Biochemist: How does a binder grip a patch of greasy side chains ringed by charges, without burying a charge it cannot pair? That is the problem on this M23 family metallopeptidase from Desulfuromonadales.

The target sequence is: MRGQVVRNFCTTGDNPCKGVEIATAPGTAVLASSAGKVIYSGDGIRGYGNLLIIKHDKEFFSVYGFNEKNLVKSGAFVSKGQKIALSGTPPGGGKARLHFEIRHGKQSVDPALYLP

The starting nanobody is: DVQLVESGGGLVQAGGSLRVSCAASGRTSDIFRMGWFRQAPGKEREFVAAINLILGITYYADSVKGRFTISRDSAKNTVYLQMNSLKPEDTAVYYCAADSQISEEGVGLAGQYAYWGQGTQVTVSS

Here is the predicted structure of the unmutated complex.
């Protein structure tokens, strides 16, 4: 098992989860969930740390947060399974983990369906 | 290219509510941020609210925080501004704006936005 899910996706309740968080060893390879174009690689959004966003077909987006280091730049095209980052820790601290979201338009969808 | 059309403006009594909307059309695939600015006669255009269209993160000017809510319907490429507890000083032309920025940089700076609507008048009477 590459990492234990420590926060599951949910769409109900008072505190809806936007994605999953997966425990990792620090610096674990983060792989692209599908082929696409990197539309954001940076740290300019509070709460996400080093962040990658990849645009896929049909307005799907994948989001990879809490990275120690991003390995691809905005504008790059990536293949499914390509190493795109090294995992890190949340900006507020805590154990190493990957924050992973799948988005279709404005709504989060269950990312477990898209994990490699 | 990208066209933005505002609607929903009008006259409302102080303390009332109004919802304005902005529909985006054309080449919208690289539009990742939309927002609202307003301009009262004789004043500079000022930031009201913005939303990141991928992550859903919202930003508000201090003067409207807690009273205004920005939201999005991605199925229609439409952004809404719900304005509650309106005051006479909220009277202005409200402009929809859009650009391709994903980070928070420049969110309140009108010069950062590439596309603009024609505006919709909101008038709050006392």
């Amino acid at each position: 098992m590459r990492g234990q899910v420590v926060r599951n996706f949910c769409t109900t309740g008072d505190n809806p989860c936007k994605g999953v968080e997966i425990a990792t060893a620090p610096g674990t390879a983060v792989l692209a969930s599908s082929a696409g174009k990197v539309i954001y690689s940076g740290d300019g959004i509070r709460g996400y740390g080093n962040l990658l966003i990849i645009k896929h077909d049909k307005e799907f987006f994948s989001v990879y947060g809490f990275n120690e280091k991003n390995l691809v730049k905005s504008g790059a095209f990536v293949s499914k399974g390509q190493k795109i980052a090294l995992s890190g820790t949340p900006p507020g601290g805590g154990k190493a983990r990957l924050h992973f979201e799948i988005r279709h338009g404005k709504q989060s969808v269950d990312p477990a369906l898209y994990l490699p | 290219d990208v066209q933005l059309v505002e609607s929903g403006g009008g006259l409302v009594q102080a303390g009332g509510s109004l919802r304005v909307s902005c529909a985006a059309s054309g080449r919208t695939s690289d539009i990742f941020r939309m927002g609202w600015f307003r301009q009262a006669p004789g004043k500079e255009r000022e930031f009201v609210a913005a939303i990141n269209l991928i992550l859903g993160i919202t930003y508000y000017a201090d003067s409207v925080k807690g009273r205004f809510t920005i939201s999005r319907d991605s199925a229609k490429n439409t952004v809404y501004l719900q304005m509650n507890s309106l005051k006479p000083e909220d009277t202005a032309v409200y402009y929809c704006a859009a650009d391709s920025q994903i980070s928070e940089e420049g969110v309140g700076l009108a010069g950062q936005y590439a596309y603009w609507g024609q505006g919709t008048q909101v008038t709050v009477s006392s």

Structural biologist: The complexes are models, so every structure and binding outcome here is predicted rather than measured. Numbering runs sequentially along each chain, with no antibody scheme. Replacements are always in the binder, and each mutant is compared with the template, the best design so far.

Biochemist: Does the mutant with L55D and E104Q outperform the starting template?

Structural biologist: L55 in CDR2 lies against target I45, Y48, I53 and V63, while E104 in CDR3 contacts target G44 and I45 and forms a salt bridge with R46. The mutant is predicted to underperform badly and has no reliable pose. Placing a carboxylate among hydrophobic groups is probably costly, though losing the charge at 104 may contribute.

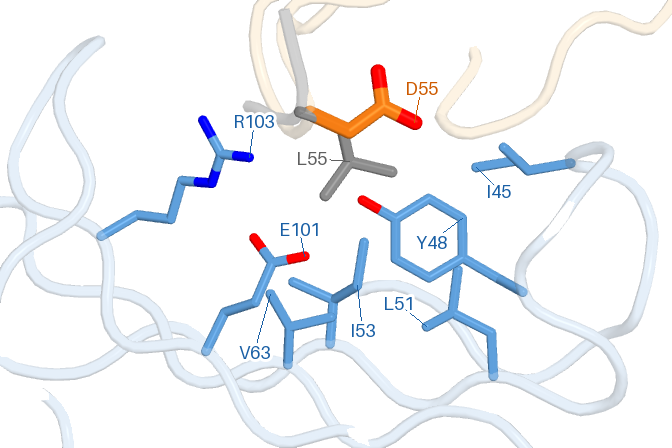
L55D is overlaid on the earlier pose near target I45, Y48, I53 and V63, with the old side chain gray, the new one orange and target residues blue. The close-ups each come from a single predicted structure, whose polar contacts are dashed; the text goes by what most predictions agree on, which may be fewer bonds.

Biochemist: Do F32Y and S103K make the association less stable?

Structural biologist: F32 in CDR1 touches target I39, and S103 in CDR3 rests on target Y40 and G44. The modelled association becomes more stable, so this is the new template. Y32 reaches target F61 as well as I39, K103 only grazes the surface, and binder D30 gains a salt bridge to target K55. The added packing and ion pair may explain it, but neither replacement is isolated.

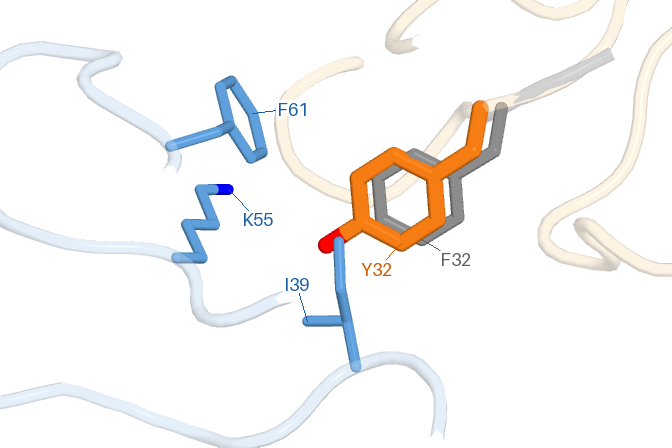
F32Y is shown with target I39, K55 and F61.

Biochemist: What happens to affinity with I57F, I102M and E104T?

Structural biologist: I57 in CDR2 only brushes the target, I102 in CDR3 meets target I39, Y40 and I53, and E104 pairs with target R46. Predicted affinity falls, and the template stays. No dependable pose emerges, so blaming the loss of that ion pair is only a guess.

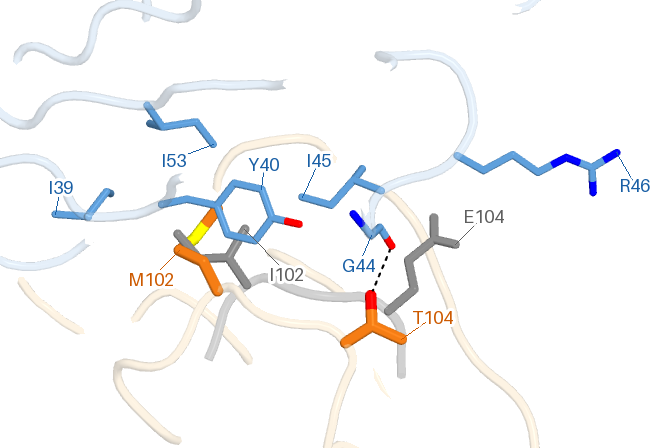
I102M and E104T are shown with target I39, Y40, G44, R46 and I53.

Biochemist: Does the I31V mutant bind better than the template?

Structural biologist: I31 in CDR1 has no persistent contact with the target. The two are predicted to perform alike, so I31 stays. Valine makes no lasting contact either, which probably explains the tie. Binder E104 loses its salt bridge to target R46, hinting that this pair is dispensable.

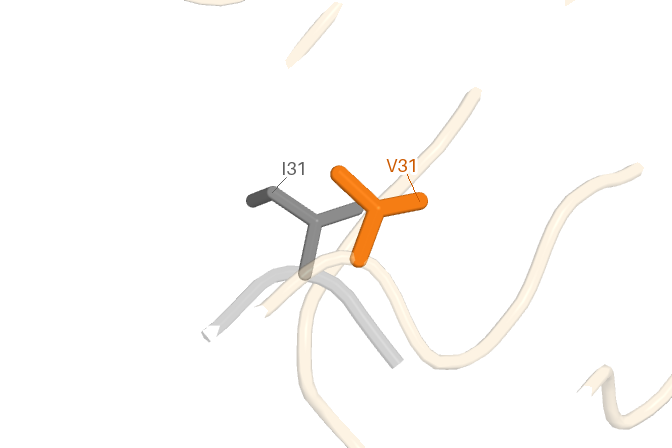
I31V is shown with no target residue near enough to draw.

Biochemist: Do Y32K and L55Y destabilize the complex?

Structural biologist: Y32 covers target I39 and F61, and L55 occupies the hydrophobic cluster around target Y48. The complex is predicted to be far less stable, with no trustworthy pose. Tyrosine may be too bulky for the cluster, and lysine gives up an aromatic face; either could be responsible.

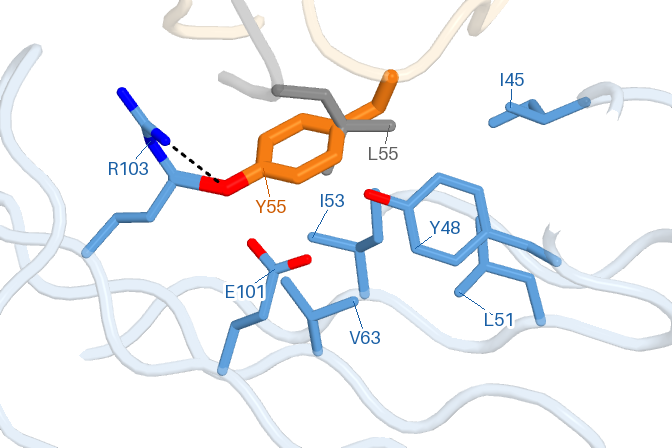
L55Y is shown with target I45, Y48, I53 and V63.

Biochemist: How does affinity respond to S29L, I54L and I102L?

Structural biologist: S29 in CDR1 makes a backbone hydrogen bond with target K55. I54 in CDR2 touches target I53 and F61, and I102 meets target I39, Y40 and I53. Predicted affinity rises, and all three enter the template.

L29 now lies against target K55, E59 and F61, and binder T28, L29 and I31 all make backbone hydrogen bonds with target K106. L54 touches target F61 and K106, L102 keeps the same partners, and binder L55 loses a backbone bond to target R103. A better-seated CDR1 is a plausible cause, though the three replacements cannot be separated.

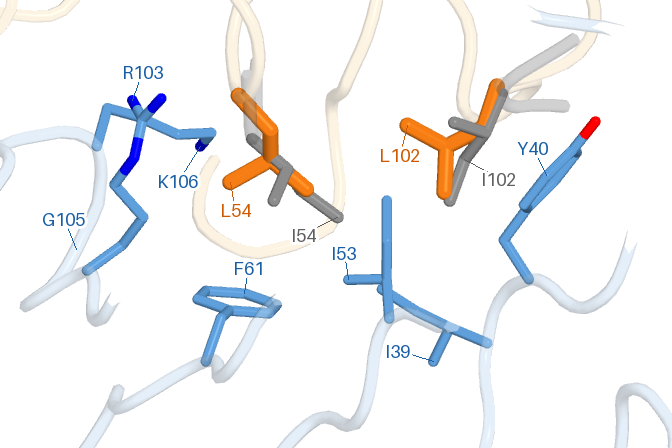
I54L and I102L are shown with target I39, Y40, I53, F61 and K106.

Biochemist: Does L55H improve on this template?

Structural biologist: L55 still nestles among target I45, Y48, I53 and V63, with a backbone hydrogen bond to K18. The mutant is predicted to do far worse and cannot be placed with confidence. As a lone replacement, it suggests that a flat, polar ring substitutes poorly for a branched hydrocarbon here.

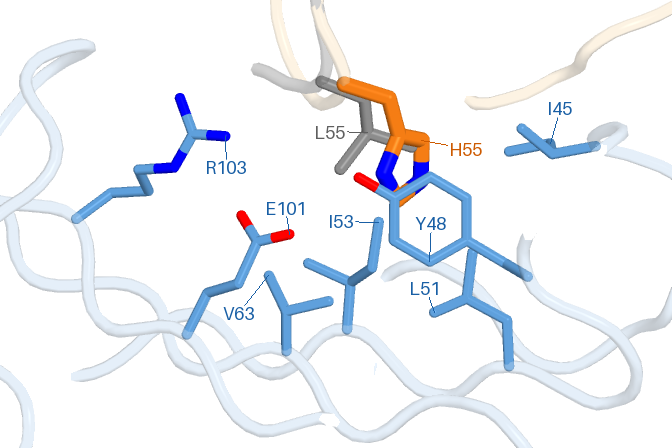
L55H is overlaid on the earlier pose beside target I45, Y48, I53 and V63.

Biochemist: Does E104D loosen the association?

Structural biologist: E104 lies along the target loop of G44, I45 and R46, hydrogen bonding to the R46 backbone. The association is predicted to become more stable, so D104 joins the template. It keeps that bond and adds one between its own backbone and that of target G44. The shorter side chain probably lets the loops sit closer. A like-charge approach between binder R72 and target K18 also disappears.

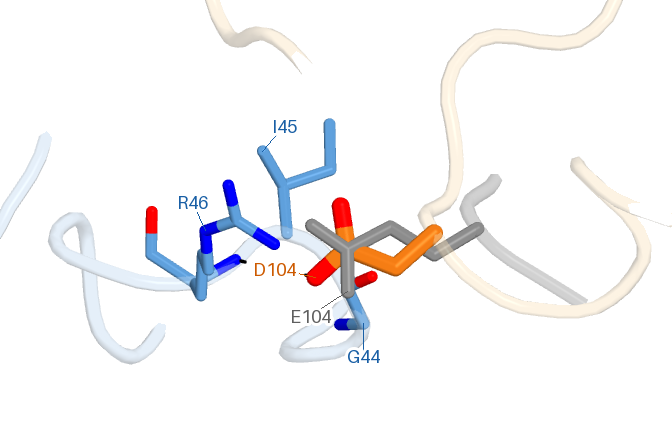
E104D is shown with target G44, I45 and R46.

Biochemist: What does Y32W do to affinity?

Structural biologist: Y32 now contacts target I39, F61 and K106. Computed affinity falls steeply. Tryptophan keeps F61 and K106 but loses I39. Binder L29 also leaves target F61, and both L29 and I31 lose their backbone bonds to target K106, so the larger ring seems to unseat its CDR1 neighbors.

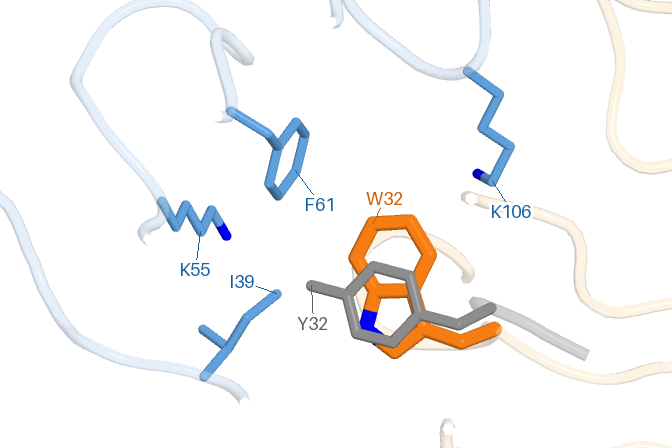
Y32W is shown with target I39, K55, F61 and K106.

Biochemist: Does the mutant with L29D and L53E outperform the template?

Structural biologist: L29 leans on target K55, E59 and F61, and L53 in CDR2 touches target K106. The mutant is predicted to underperform. E53 still touches K106, but D29 gives up the leucine's packing and sits near the negative charge of target E59. Binder T28 also loses its bond to target K106. Repulsion and lost packing are the likely costs.

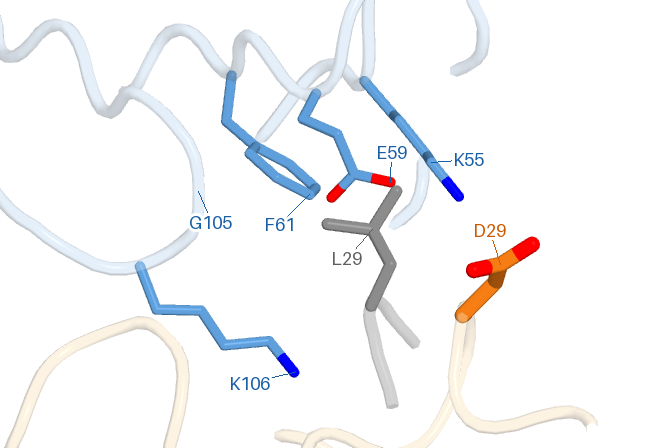
L29D is shown with target K55, E59, F61 and K106.

Biochemist: Is the complex less stable with I31L and D104E?

Structural biologist: I31 makes a backbone bond with target K106, and D104 holds the target loop from G44 to R46. Predicted stability drops sharply. L31 keeps its bond, while E104 loses the one to the target G44 backbone. That fits the earlier preference for aspartate, but the contacts hardly explain so large a drop, and I31L may share the blame.

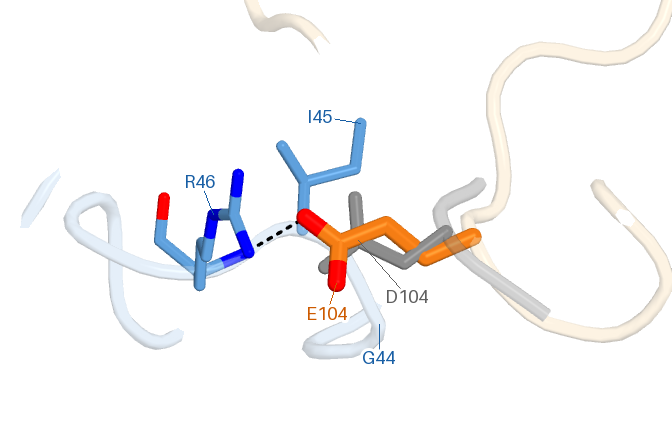
D104E is shown with target G44, I45 and R46.

Biochemist: What happens to affinity with L55A and L102Q?

Structural biologist: L55 fills the hydrophobic cluster, and L102 covers target I39, Y40 and I53. Expected affinity falls a long way, and the binder's position becomes uncertain. Shrinking one leucine and making the other polar presumably weakens two adjoining nonpolar contacts.

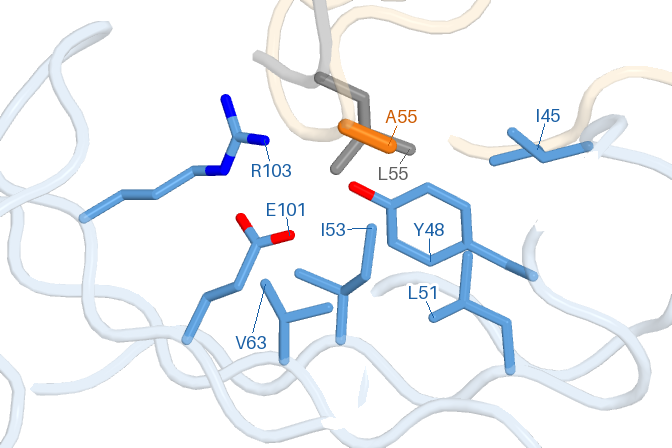
L55A is shown with target I45, Y48, I53 and V63.

Biochemist: Do L29N and L54Y together beat the template?

Structural biologist: Both leucines touch target F61, and L54 also meets target I53 and R103, with a backbone bond to the latter. The mutant is predicted to bind far worse, with no convincing pose. Asparagine offers little nonpolar surface and tyrosine may crowd its neighbors, but their separate effects are unknown.

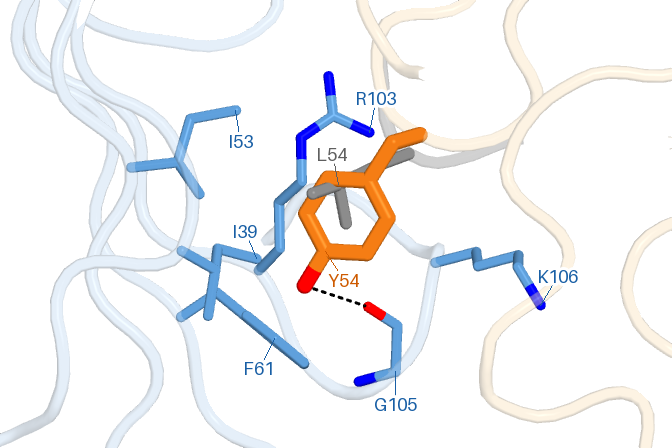
L54Y is shown with target I53, F61, R103 and K106.

Biochemist: Do L29D, L55Q and T58I weaken the association?

Structural biologist: L29 lies by target E59 and F61, L55 sits in the cluster, and T58 in CDR2 makes a backbone bond with target R46. The modelled association is much less stable, and no pose is secure enough to interpret. Trading two leucines for polar residues could account for that, leaving the effect of T58I unresolved.

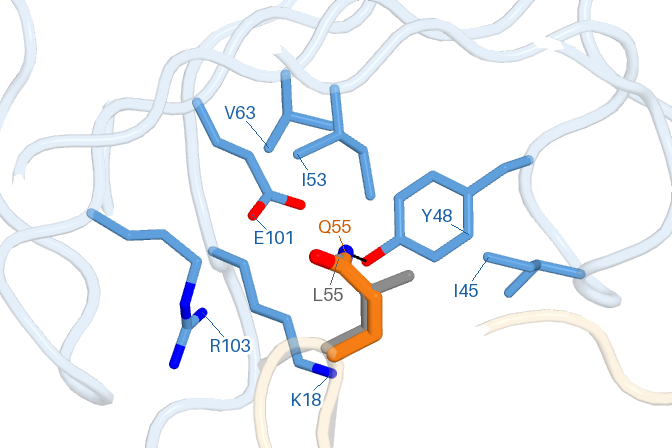
L55Q is shown with target K18, I45, Y48, I53 and V63.

Biochemist: How does L55G affect affinity?

Structural biologist: The leucine packs into the cluster and makes its backbone bond with target K18. Predicted affinity falls heavily, and no clear binding mode remains. Glycine removes the side chain and frees the backbone, so both lost packing and a floppier CDR2 may matter.

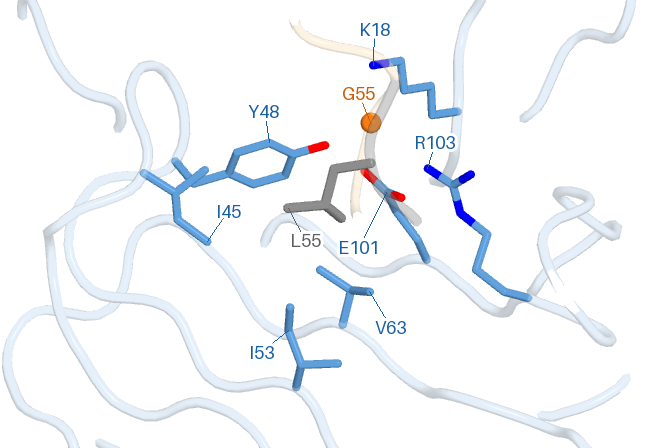
L55G is overlaid on the earlier pose beside target K18, I45, Y48, I53 and V63.

Biochemist: Does the mutant with L54M, L55Q and Y59W outdo the template?

Structural biologist: All are in CDR2, with L54 against target I53, F61 and R103, L55 in the cluster, and Y59 on target R46. The mutant is predicted to underperform severely and lacks a reliable pose. Given the other results at binder position 55, the polar glutamine is the leading suspect, though it is not isolated.

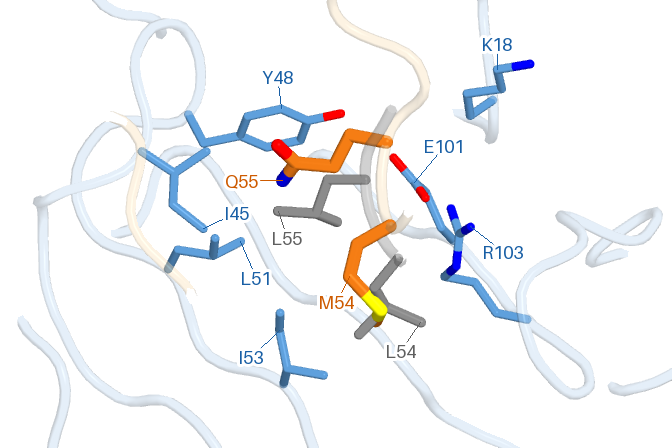
L55Q and L54M are shown with target I45, Y48, I53 and R103.

Biochemist: Does L55P make the association less stable?

Structural biologist: L55 engages target I45, Y48, I53 and V63, alongside the backbone bond to K18. The association is predicted to be far less stable, and the pose is unresolved. Proline has less reach, lacks an amide hydrogen and constrains the backbone, any of which could spoil the fit.

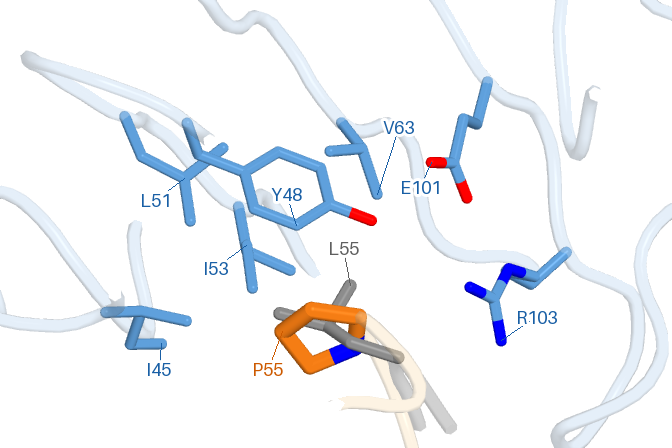
L55P is overlaid on the earlier pose beside target I45, Y48, I53 and V63.

Biochemist: Which design comes out best overall?

Structural biologist: The template carrying S29L, F32Y, I54L, I102L, S103K and E104D. It is predicted to bind far better than the start, although confidence in its interface is only moderate.

Its sequence is: DVQLVESGGGLVQAGGSLRVSCAASGRTLDIYRMGWFRQAPGKEREFVAAINLLLGITYYADSVKGRFTISRDSAKNTVYLQMNSLKPEDTAVYYCAADSQLKDEGVGLAGQYAYWGQGTQVTVSS

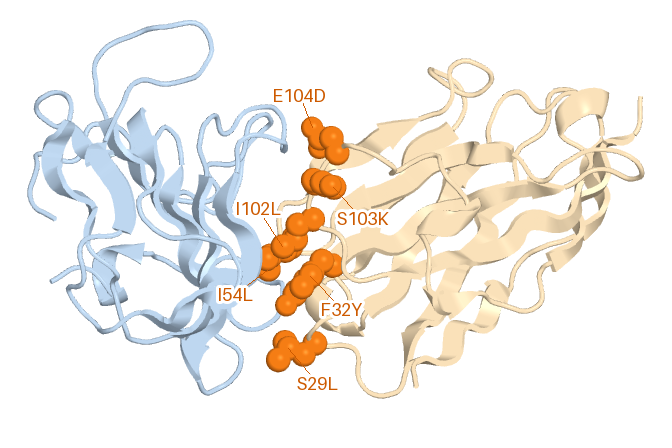
The whole final complex shows the target in pale blue and the binder in pale orange, with side chains that differ from the start as orange spheres.

Biochemist: So what does this target want from a binder?

Structural biologist: The predictions favor a hydrophobic center of carefully sized side chains. Binder position 55 wants leucine against target I45, Y48, I53 and V63. Every mutant that changes it fares far worse, although only histidine, glycine and proline appear alone. Around it, the favored set is leucine at binder positions 29 and 54 and tyrosine at 32, all meeting target F61, with leucine at 102 over target I39, Y40 and I53.

At the rim, the models favor hydrogen bonds involving the backbone: CDR1 with target K106, and a short aspartate at binder position 104 with target G44 and R46. They argue against tryptophan at 32 and, less directly, against an acid at 29 beside target E59 or polar residues in place of the packing leucines.